Engineer: The target is a DUF5615 domain-containing protein from Ginsengibacter hankyongi.

Target sequence: MIMQTFTIVIDVGVGRVIEEWLSQQGYNIIAISKVNPEMTDYDIIQMANKEDAIIITMDKDFGELVFKTHLPHKGILLLRLDDAVSEEKLSAIQNILPDYLAQIQNHFSVYQNGKLRIRNYTNE

Starting nanobody: EVQLVESGGGLVQAGGSLRLSCAASGSISGINSRGWYRQAPGKQRVVVASITSRGDLFYSNSVKGRFTISRDNAKNTVYLQMNSLKPEDTAVYYCWLTLGAPKLYWGQGTQVTVSS

Predicted structure:
């Protein structure tokens, strides 16, 4: 039996309430707001690859970067939550991560309108 | 603590079928999701099928329509029915489950080899 603990890189704009909740659940957290809030999306992906980490972001530009440049990644969860307050963002994460964490690994996933879409492997 | 016991792997000719089983035991209250991934030599581990506690299903495109995941919650067992097998399906297949969100457990794996 092998056990893995997930590492999550949290992009700027996702919010401290989510960071704190994830930490309380036992995730390894790398908050971009604390490391370097001016990191480019490219640099964030490279750091996440080094840490074998899933990225949580609200920035659509991650999708454009990944799909236009075919940049490898270890999983990206894009939250598309129009004008969401912290409680709505947290609720989305709580609805997604317990059930879909393994499937989000190594995939580009989008949560929008209460629905999670996991894009199949582009490098498969 | 958590034990995952895989069975059902082996050698099969292309076009054939196999059924994998994975029994979970130990401190397994509160399973969030469970499934199968596979890893071919020199390749990245990929999820091929999963089922959530609510019954939501996921299949990779490469296996959709050929593989079926199912579960027996009374036995804490998940199954992978693999039909129309292809040489490209040759890999070590690992069952996995998640508990309490942050932890993924997986077994030692079972070899599936599909000859042409």
């Amino acid at each position: 039996m092998i056990m893995q603990t997930f590492t999550i890189v949290i992009d700027v704009g996702v919010g401290r309430v989510i960071e704190e909740w994830l930490s309380q659940q036992g995730y390894n957290i790398i908050a971009i707001s604390k490391v370097n809030p001016e990191m480019t999306d490219y640099d964030i992906i490279q750091m996440a690859n080094k840490e074998d980490a899933i990225i949580i972001t609200m920035d659509k530009d991650f999708g454009e970067l990944v799909f236009k440049t075919h940049l490898p990644h270890k999983g990206i969860l894009l939250l598309r939550l129009d004008d969401a307050v912290s409680e709505e963002k947290l609720s989305a994460i709580q609805n997604i991560l317990p059930d879909y964490l393994a499937q989000i690994q190594n995939h580009f996933s989008v949560y929008q309108n209460g629905k999670l879409r996991i894009r199949n492997y582009t490098n498969e | 603590e958590v034990q995952l016991v895989e069975s059902g792997g082996g050698l099969v000719q292309a076009g054939g079928s196999l059924r994998l089983s994975c029994a979970a035991s130990g401190s397994i209250s509160g399973i969030n999701s469970r499934g199968w991934y596979r890893q071919a030599p020199g390749k990245q581990r990929v999820v091929v099928a999963s089922i959530t506690s609510r019954g939501d299903l996921f299949y990779s495109n490469s296996v959709k329509g050929r593989f079926t995941i199912s579960r027996d919650n009374a036995k804490n067992t998940v199954y992978l029915q693999m039909n129309s097998l292809k040489p490209e399906d040759t890999a070590v297949y690992y069952c996995w489950l998640t508990l309490g969100a942050p932890k993924l457990y997986w077994g030692q794996g079972t070899q599936v080899t599909v000859s042409s």

Analyst: All the structures and binding outcomes here are computed, not measured.

Engineer: Numbering straight along each chain, the first mutant changes the binder's CDR3: Pro102 to Ala, Lys103 to Arg and Leu104 to Met. What happens?

Analyst: Predicted binding is about the same, so the starting design remains the current lead. Binder Ala102 rests on target Gln25, Gly26 and Tyr27, as proline does. Methionine keeps leucine's backbone hydrogen bond to target Gln4 and its packing on Phe6, while arginine gives up target Met3 and only grazes Gln4.

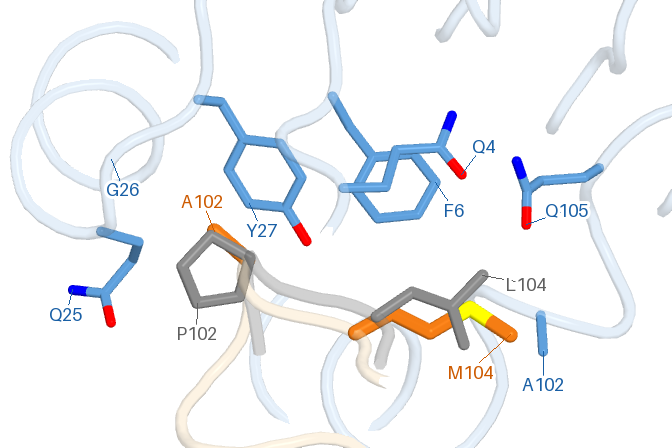
Pro102 to Ala and Leu104 to Met near target Gln4, Phe6 and Tyr27, with old side chains gray, new ones orange and target residues blue. Here and below, any dashes link polar atoms that lie close in one sampled model; only those that persist from model to model count as bonds in the text.

Engineer: What about Ser50 to Thr and Phe58 to Ile in CDR2, with Leu104 to Phe?

Analyst: The calculation disfavors them, and the lead stands. In the lead, binder Ser50 hydrogen-bonds to target Gln103, and binder Phe58 lies against target Ile118. The mutant cannot be placed reliably on the target, so contacts cannot explain the loss.

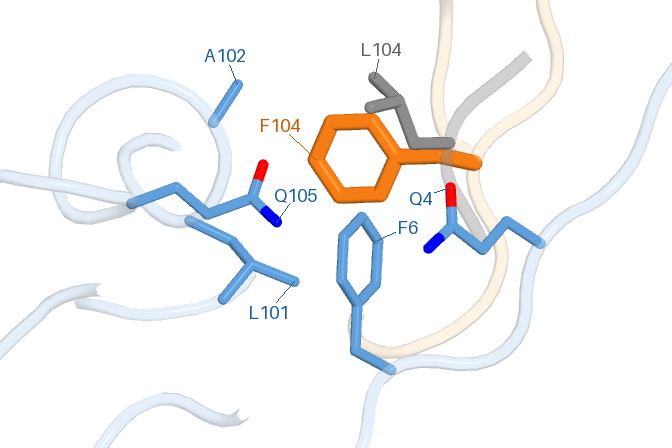
Leu104 to Phe, with target Gln4, Phe6 and Leu101.

Engineer: And Phe58 to Leu alone?

Analyst: That is predicted to bind more tightly and becomes the current lead. Where phenylalanine meets target Ile118, leucine settles against target Tyr121. A smaller, flexible side chain that is still hydrophobic probably fits this patch better.

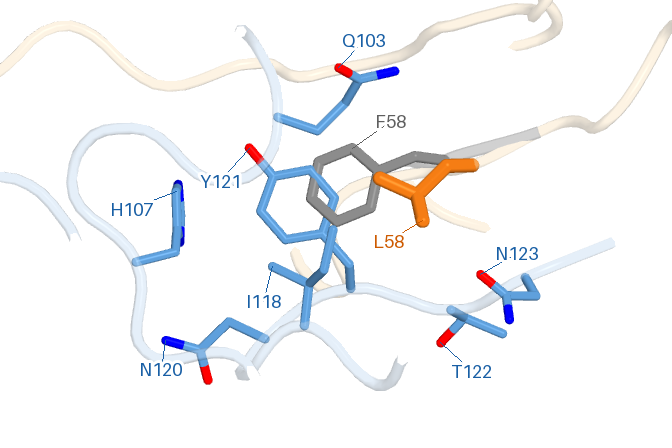
Phe58 to Leu, with target Ile118 and Tyr121.

Engineer: Next come Tyr59 to Trp in CDR2 and Thr98 to Asn in CDR3.

Analyst: The calculation favors the pair, and both carry forward. Tryptophan retains tyrosine's backbone pairing with target Thr122 and packing on Glu124, and adds a hydrogen bond to Glu124, plausibly through its ring NH. Binder Asn98 hydrogen-bonds to the backbone of target Pro98, which threonine only brushes. Either mutation could be responsible.

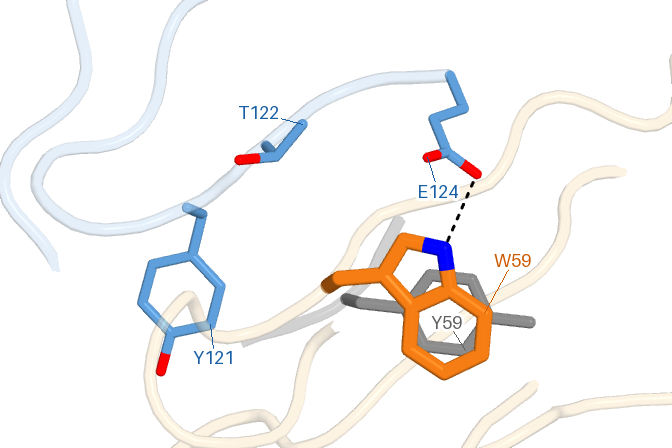
Tyr59 to Trp, with target Thr122 and Glu124.

Engineer: How does Pro102 to Asn fare?

Analyst: It is predicted to bind more weakly, so the lead keeps proline. Asparagine loses the packing on target Gln25, but reaches Thr5 and Phe6 and hydrogen-bonds to the backbone of Phe6 and Gly26. Those added contacts do not explain the decline.

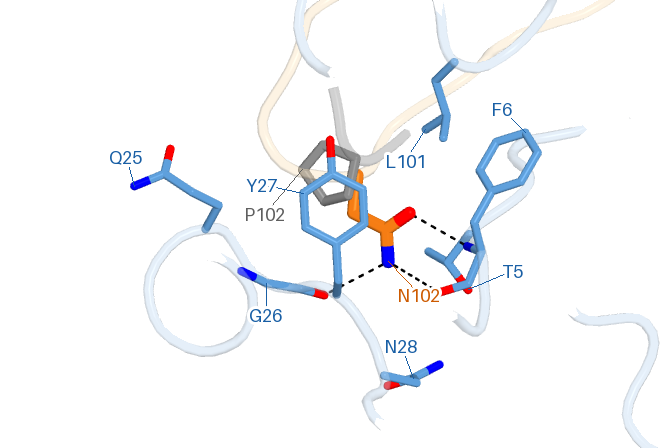
Pro102 to Asn, with target Thr5, Phe6, Gln25 and Gly26.

Engineer: Suppose we take Leu57 to Ile in CDR2, plus Leu104 to Met.

Analyst: The calculation strongly disfavors that, and neither is kept. Isoleucine preserves the backbone pairing with target Glu124 but no longer packs against it, and binder Tyr37 loses its packing on target Ala102. Methionine reproduces leucine's contacts and appeared in the neutral first mutant. Suspicion therefore falls on isoleucine's branching near the backbone, though nothing isolates it.

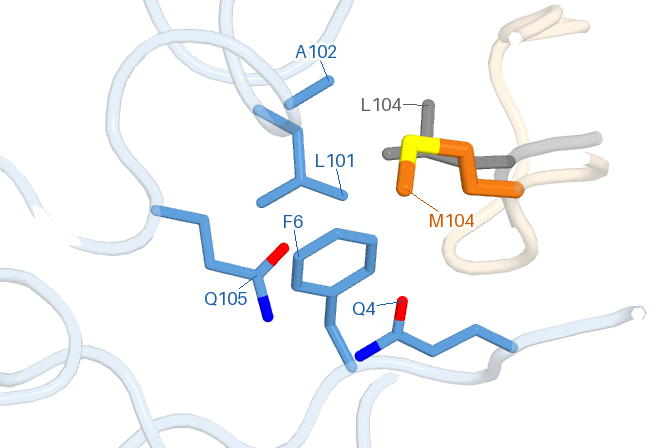
Leu104 to Met, with target Gln4, Phe6 and Ala102.

Engineer: What of Leu57 to Ser, Leu58 to Arg and Asn98 to Asp?

Analyst: Predicted binding is far weaker, leaving the lead unchanged. No dependable arrangement of the complex emerges, so any reason is conjecture. In the lead, binder Leu58 nestles among target Gln103, Ile118, Tyr121 and Asn123, where burying a charge could be costly. Aspartate also lacks the amide NH that asparagine can offer the backbone of target Pro98.

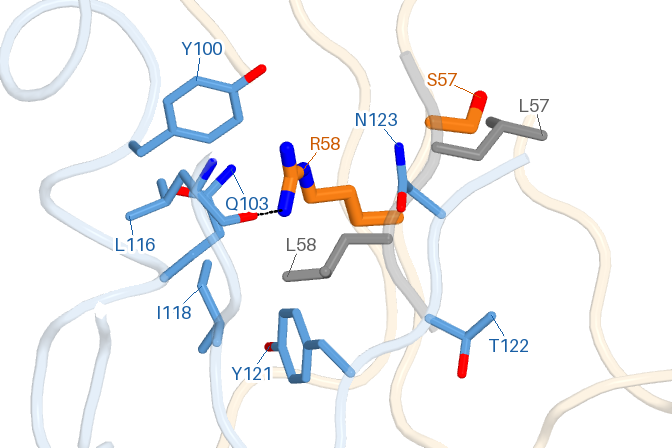
Leu58 to Arg and Leu57 to Ser, with target Gln103, Ile118 and Tyr121.

Engineer: Now Asn32 to Arg in CDR1, together with Lys103 to Thr.

Analyst: This mutant is favored by the calculation and takes over as the current lead. Arginine gives up asparagine's hydrogen bond to the backbone of target Pro98 but still packs there, and a salt bridge replaces the hydrogen bond to target Asp99. Threonine keeps target Met3 and loses Thr5. The charge pair is the likelier benefit, although the mutations arrive together.

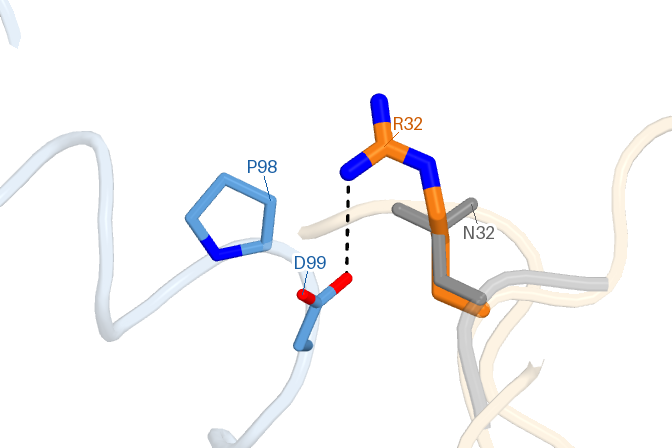
Asn32 to Arg, with target Pro98 and Asp99.

Engineer: What if Arg32 goes back to Asn, alongside Leu58 to Ile?

Analyst: The mutant is predicted to bind much more weakly and is set aside. The salt bridge to target Asp99 reverts to a hydrogen bond. Isoleucine touches target Tyr100 but leaves Ile118, and binder Tyr37 loses its hydrogen bonds to the backbone of target Ala102 and Gln105. Both the lost charge and the altered shape may matter.

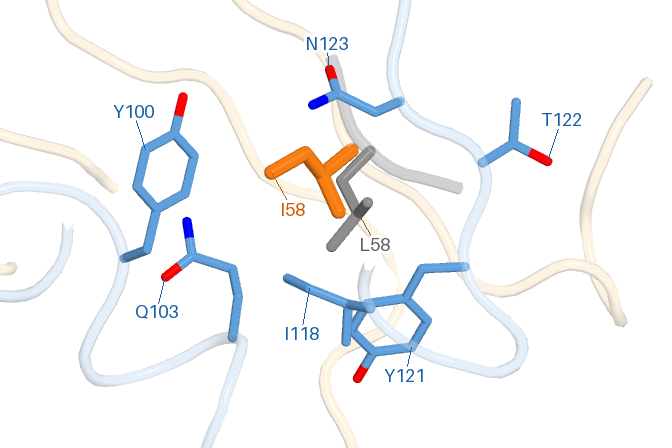
Leu58 to Ile, with target Tyr100, Ile118 and Tyr121.

Engineer: Take Thr52 to Ser and Leu58 to Ser in CDR2, and Gly100 to Asp in CDR3.

Analyst: These are heavily disfavored by the calculation, so the lead holds. Without threonine's methyl group, binder position 52 loses target Tyr100. Binder Ser58 reaches only target Asn123, and the aspartate finds no lasting partner where glycine skims target Pro98. The serines seem too small to preserve the packing.

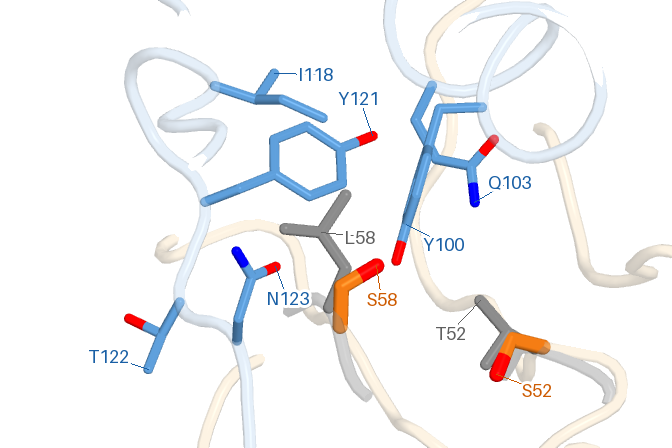
Leu58 to Ser and Thr52 to Ser, with target Tyr100, Tyr121 and Asn123.

Engineer: How about Arg32 to Ile, with Ser50 to Thr and Asp56 to Tyr in CDR2?

Analyst: Much weaker binding is predicted, and none is retained. The mutant's position on the target is too uncertain to read contacts. Isoleucine cannot form a salt bridge with target Asp99, and threonine might crowd target Gln103. Binder Asp56 only grazes the target in the lead, so tyrosine's effect is unclear.

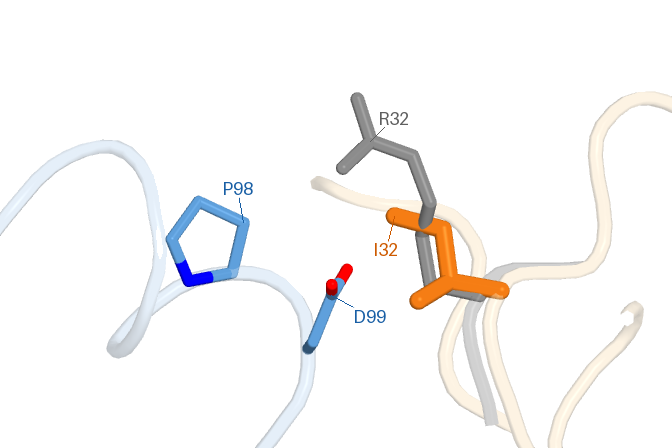
Arg32 to Ile, with target Pro98 and Asp99.

Engineer: And Asp56 to Lys, Leu58 to His and, in CDR3, Tyr105 to Lys?

Analyst: The calculation disfavors this by a wide margin, and the lead stays. Histidine hydrogen-bonds to target Asn123 and touches Tyr100, but abandons Gln103, Ile118 and Tyr121. Binder Lys56 remains peripheral like aspartate, and Lys105 lies on target Met1 and Met3 like tyrosine. Lost packing at binder position 58 is the most visible suspect.

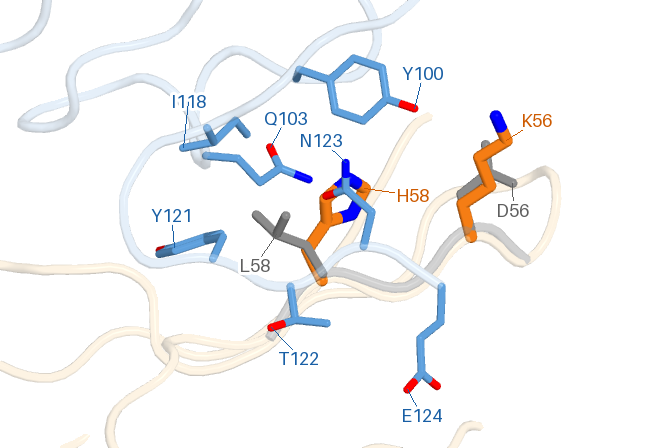
Leu58 to His and Asp56 to Lys, with target Tyr100, Asn123 and Glu124.

Engineer: What do Pro102 to Ala and Leu104 to Phe do?

Analyst: They are predicted to weaken binding greatly, and both are dropped. Alanine loses proline's backbone hydrogen bond with target Phe6 and its packing on Gln25. Phenylalanine keeps leucine's contacts and adds target Leu101, yet binder Tyr37 and Val47 lose hydrogen bonds. The larger ring may nudge the binder out of position.

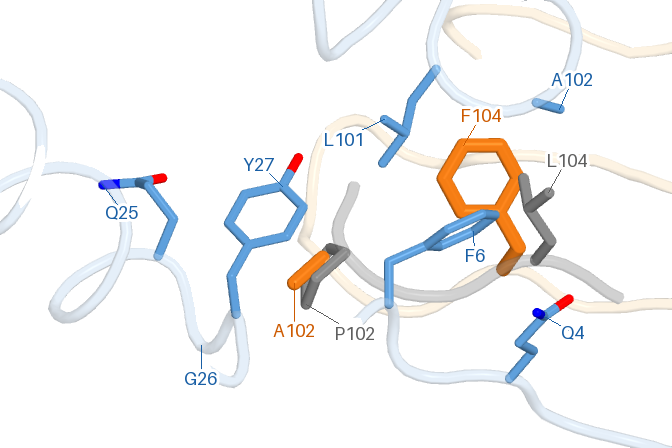
Leu104 to Phe and Pro102 to Ala, with target Phe6, Gln25 and Leu101.

Engineer: What about just Ser33 to Ile in CDR1?

Analyst: It is strongly disfavored by the calculation, so serine stays. Serine hydrogen-bonds to the backbone of target Asp99, whereas isoleucine has no hydroxyl and makes no stable contact. Neighboring binder Arg32 also loses its salt bridge and its packing on target Pro98, suggesting that the small polar residue helps position the loop.

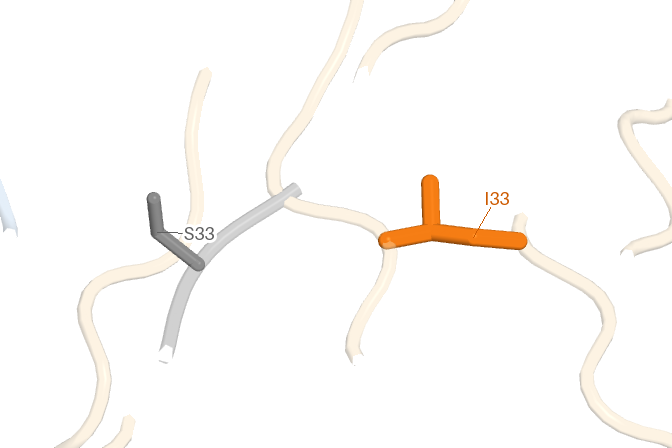
Ser33 to Ile, with the old binder laid onto the new pose and no target residue near enough to draw.

Engineer: Consider Ala101 to Asp, Pro102 to Asn and Thr103 back to Lys, all in CDR3.

Analyst: Tighter binding is predicted, making this the current lead. Asparagine trades proline's backbone bond with target Phe6 for hydrogen bonds to the backbone of Gln25 and Gly26. Lysine regains target Thr5 alongside Met3, while aspartate has no persistent contact where alanine brushes the target. Since Pro102 to Asn is disfavored alone in an earlier lead, its effect may depend on its neighbors, or the other mutations may outweigh it.

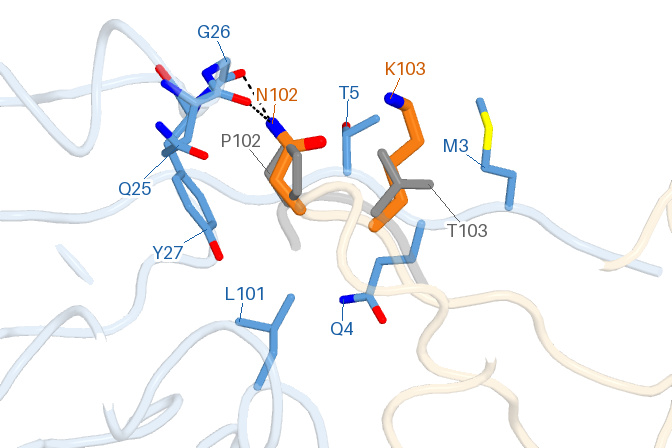
Pro102 to Asn and Thr103 to Lys, with target Met3, Thr5, Gln25 and Gly26.

Engineer: And Arg54 to Asn with Leu58 to Asn, both in CDR2?

Analyst: That mutant is predicted to bind far more weakly and is not kept. Neither residue at binder position 54 engages the target consistently. Binder Asn58 hydrogen-bonds to target Asn123 but loses all of leucine's packing, and binder Tyr37 and Val47 lose hydrogen bonds. Asparagine is about leucine's size, so polarity is the likely problem.

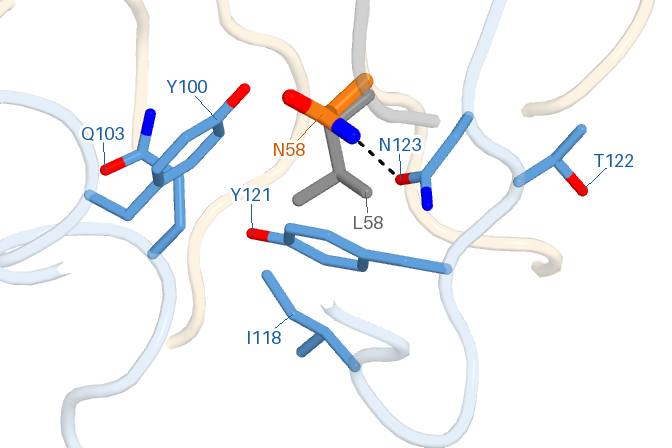
Leu58 to Asn, with target Ile118, Tyr121 and Asn123.

Engineer: Which design comes out best overall?

Analyst: The current lead, which is predicted to bind far more tightly than the start. It carries Asn32 to Arg, Phe58 to Leu, Tyr59 to Trp, Thr98 to Asn, Ala101 to Asp and Pro102 to Asn.

Final sequence: EVQLVESGGGLVQAGGSLRLSCAASGSISGIRSRGWYRQAPGKQRVVVASITSRGDLLWSNSVKGRFTISRDNAKNTVYLQMNSLKPEDTAVYYCWLNLGDNKLYWGQGTQVTVSS

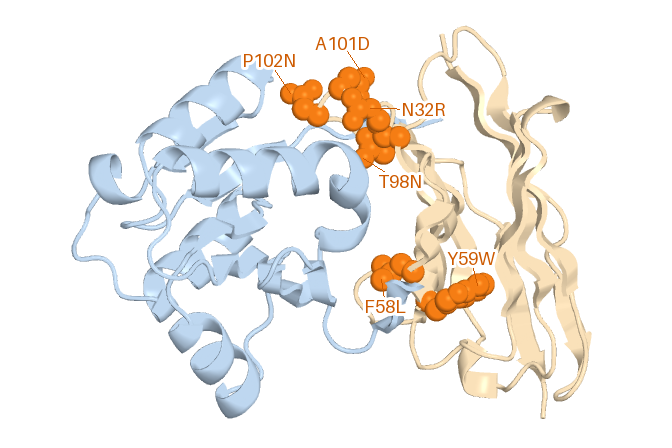
The final complex, with the target pale blue, the binder pale orange and side chains that differ from the start as orange spheres.

Engineer: So what does this target want from a binder?

Analyst: The predictions favor backbone pairing at both ends of the target: binder Leu104 and Trp106 with target Gln4 and Ile2, and binder Leu57, Trp59 and Asn61 with target Glu124, Thr122 and Asn120. Binder framework residues Tyr37 and Val47 add hydrogen bonds that many disfavored mutants lose.

The clearest side-chain preferences are hydrophobic leucine at binder position 58, against target Ile118 and Tyr121, and small, polar serine at 33, beside target Asp99. Favored combinations also have positively charged arginine at binder position 32, for Asp99, and hydrogen-bond donors at 59 and 98, for target Glu124 and Pro98. Asparagine at binder position 102 is supported only together with Asp101 and Lys103.

The predictions argue against isoleucine at binder position 33 and, with evidence only from combined mutations, against polar residues or isoleucine at 58, threonine at 50, phenylalanine at 104, and replacing Arg32 or Leu57.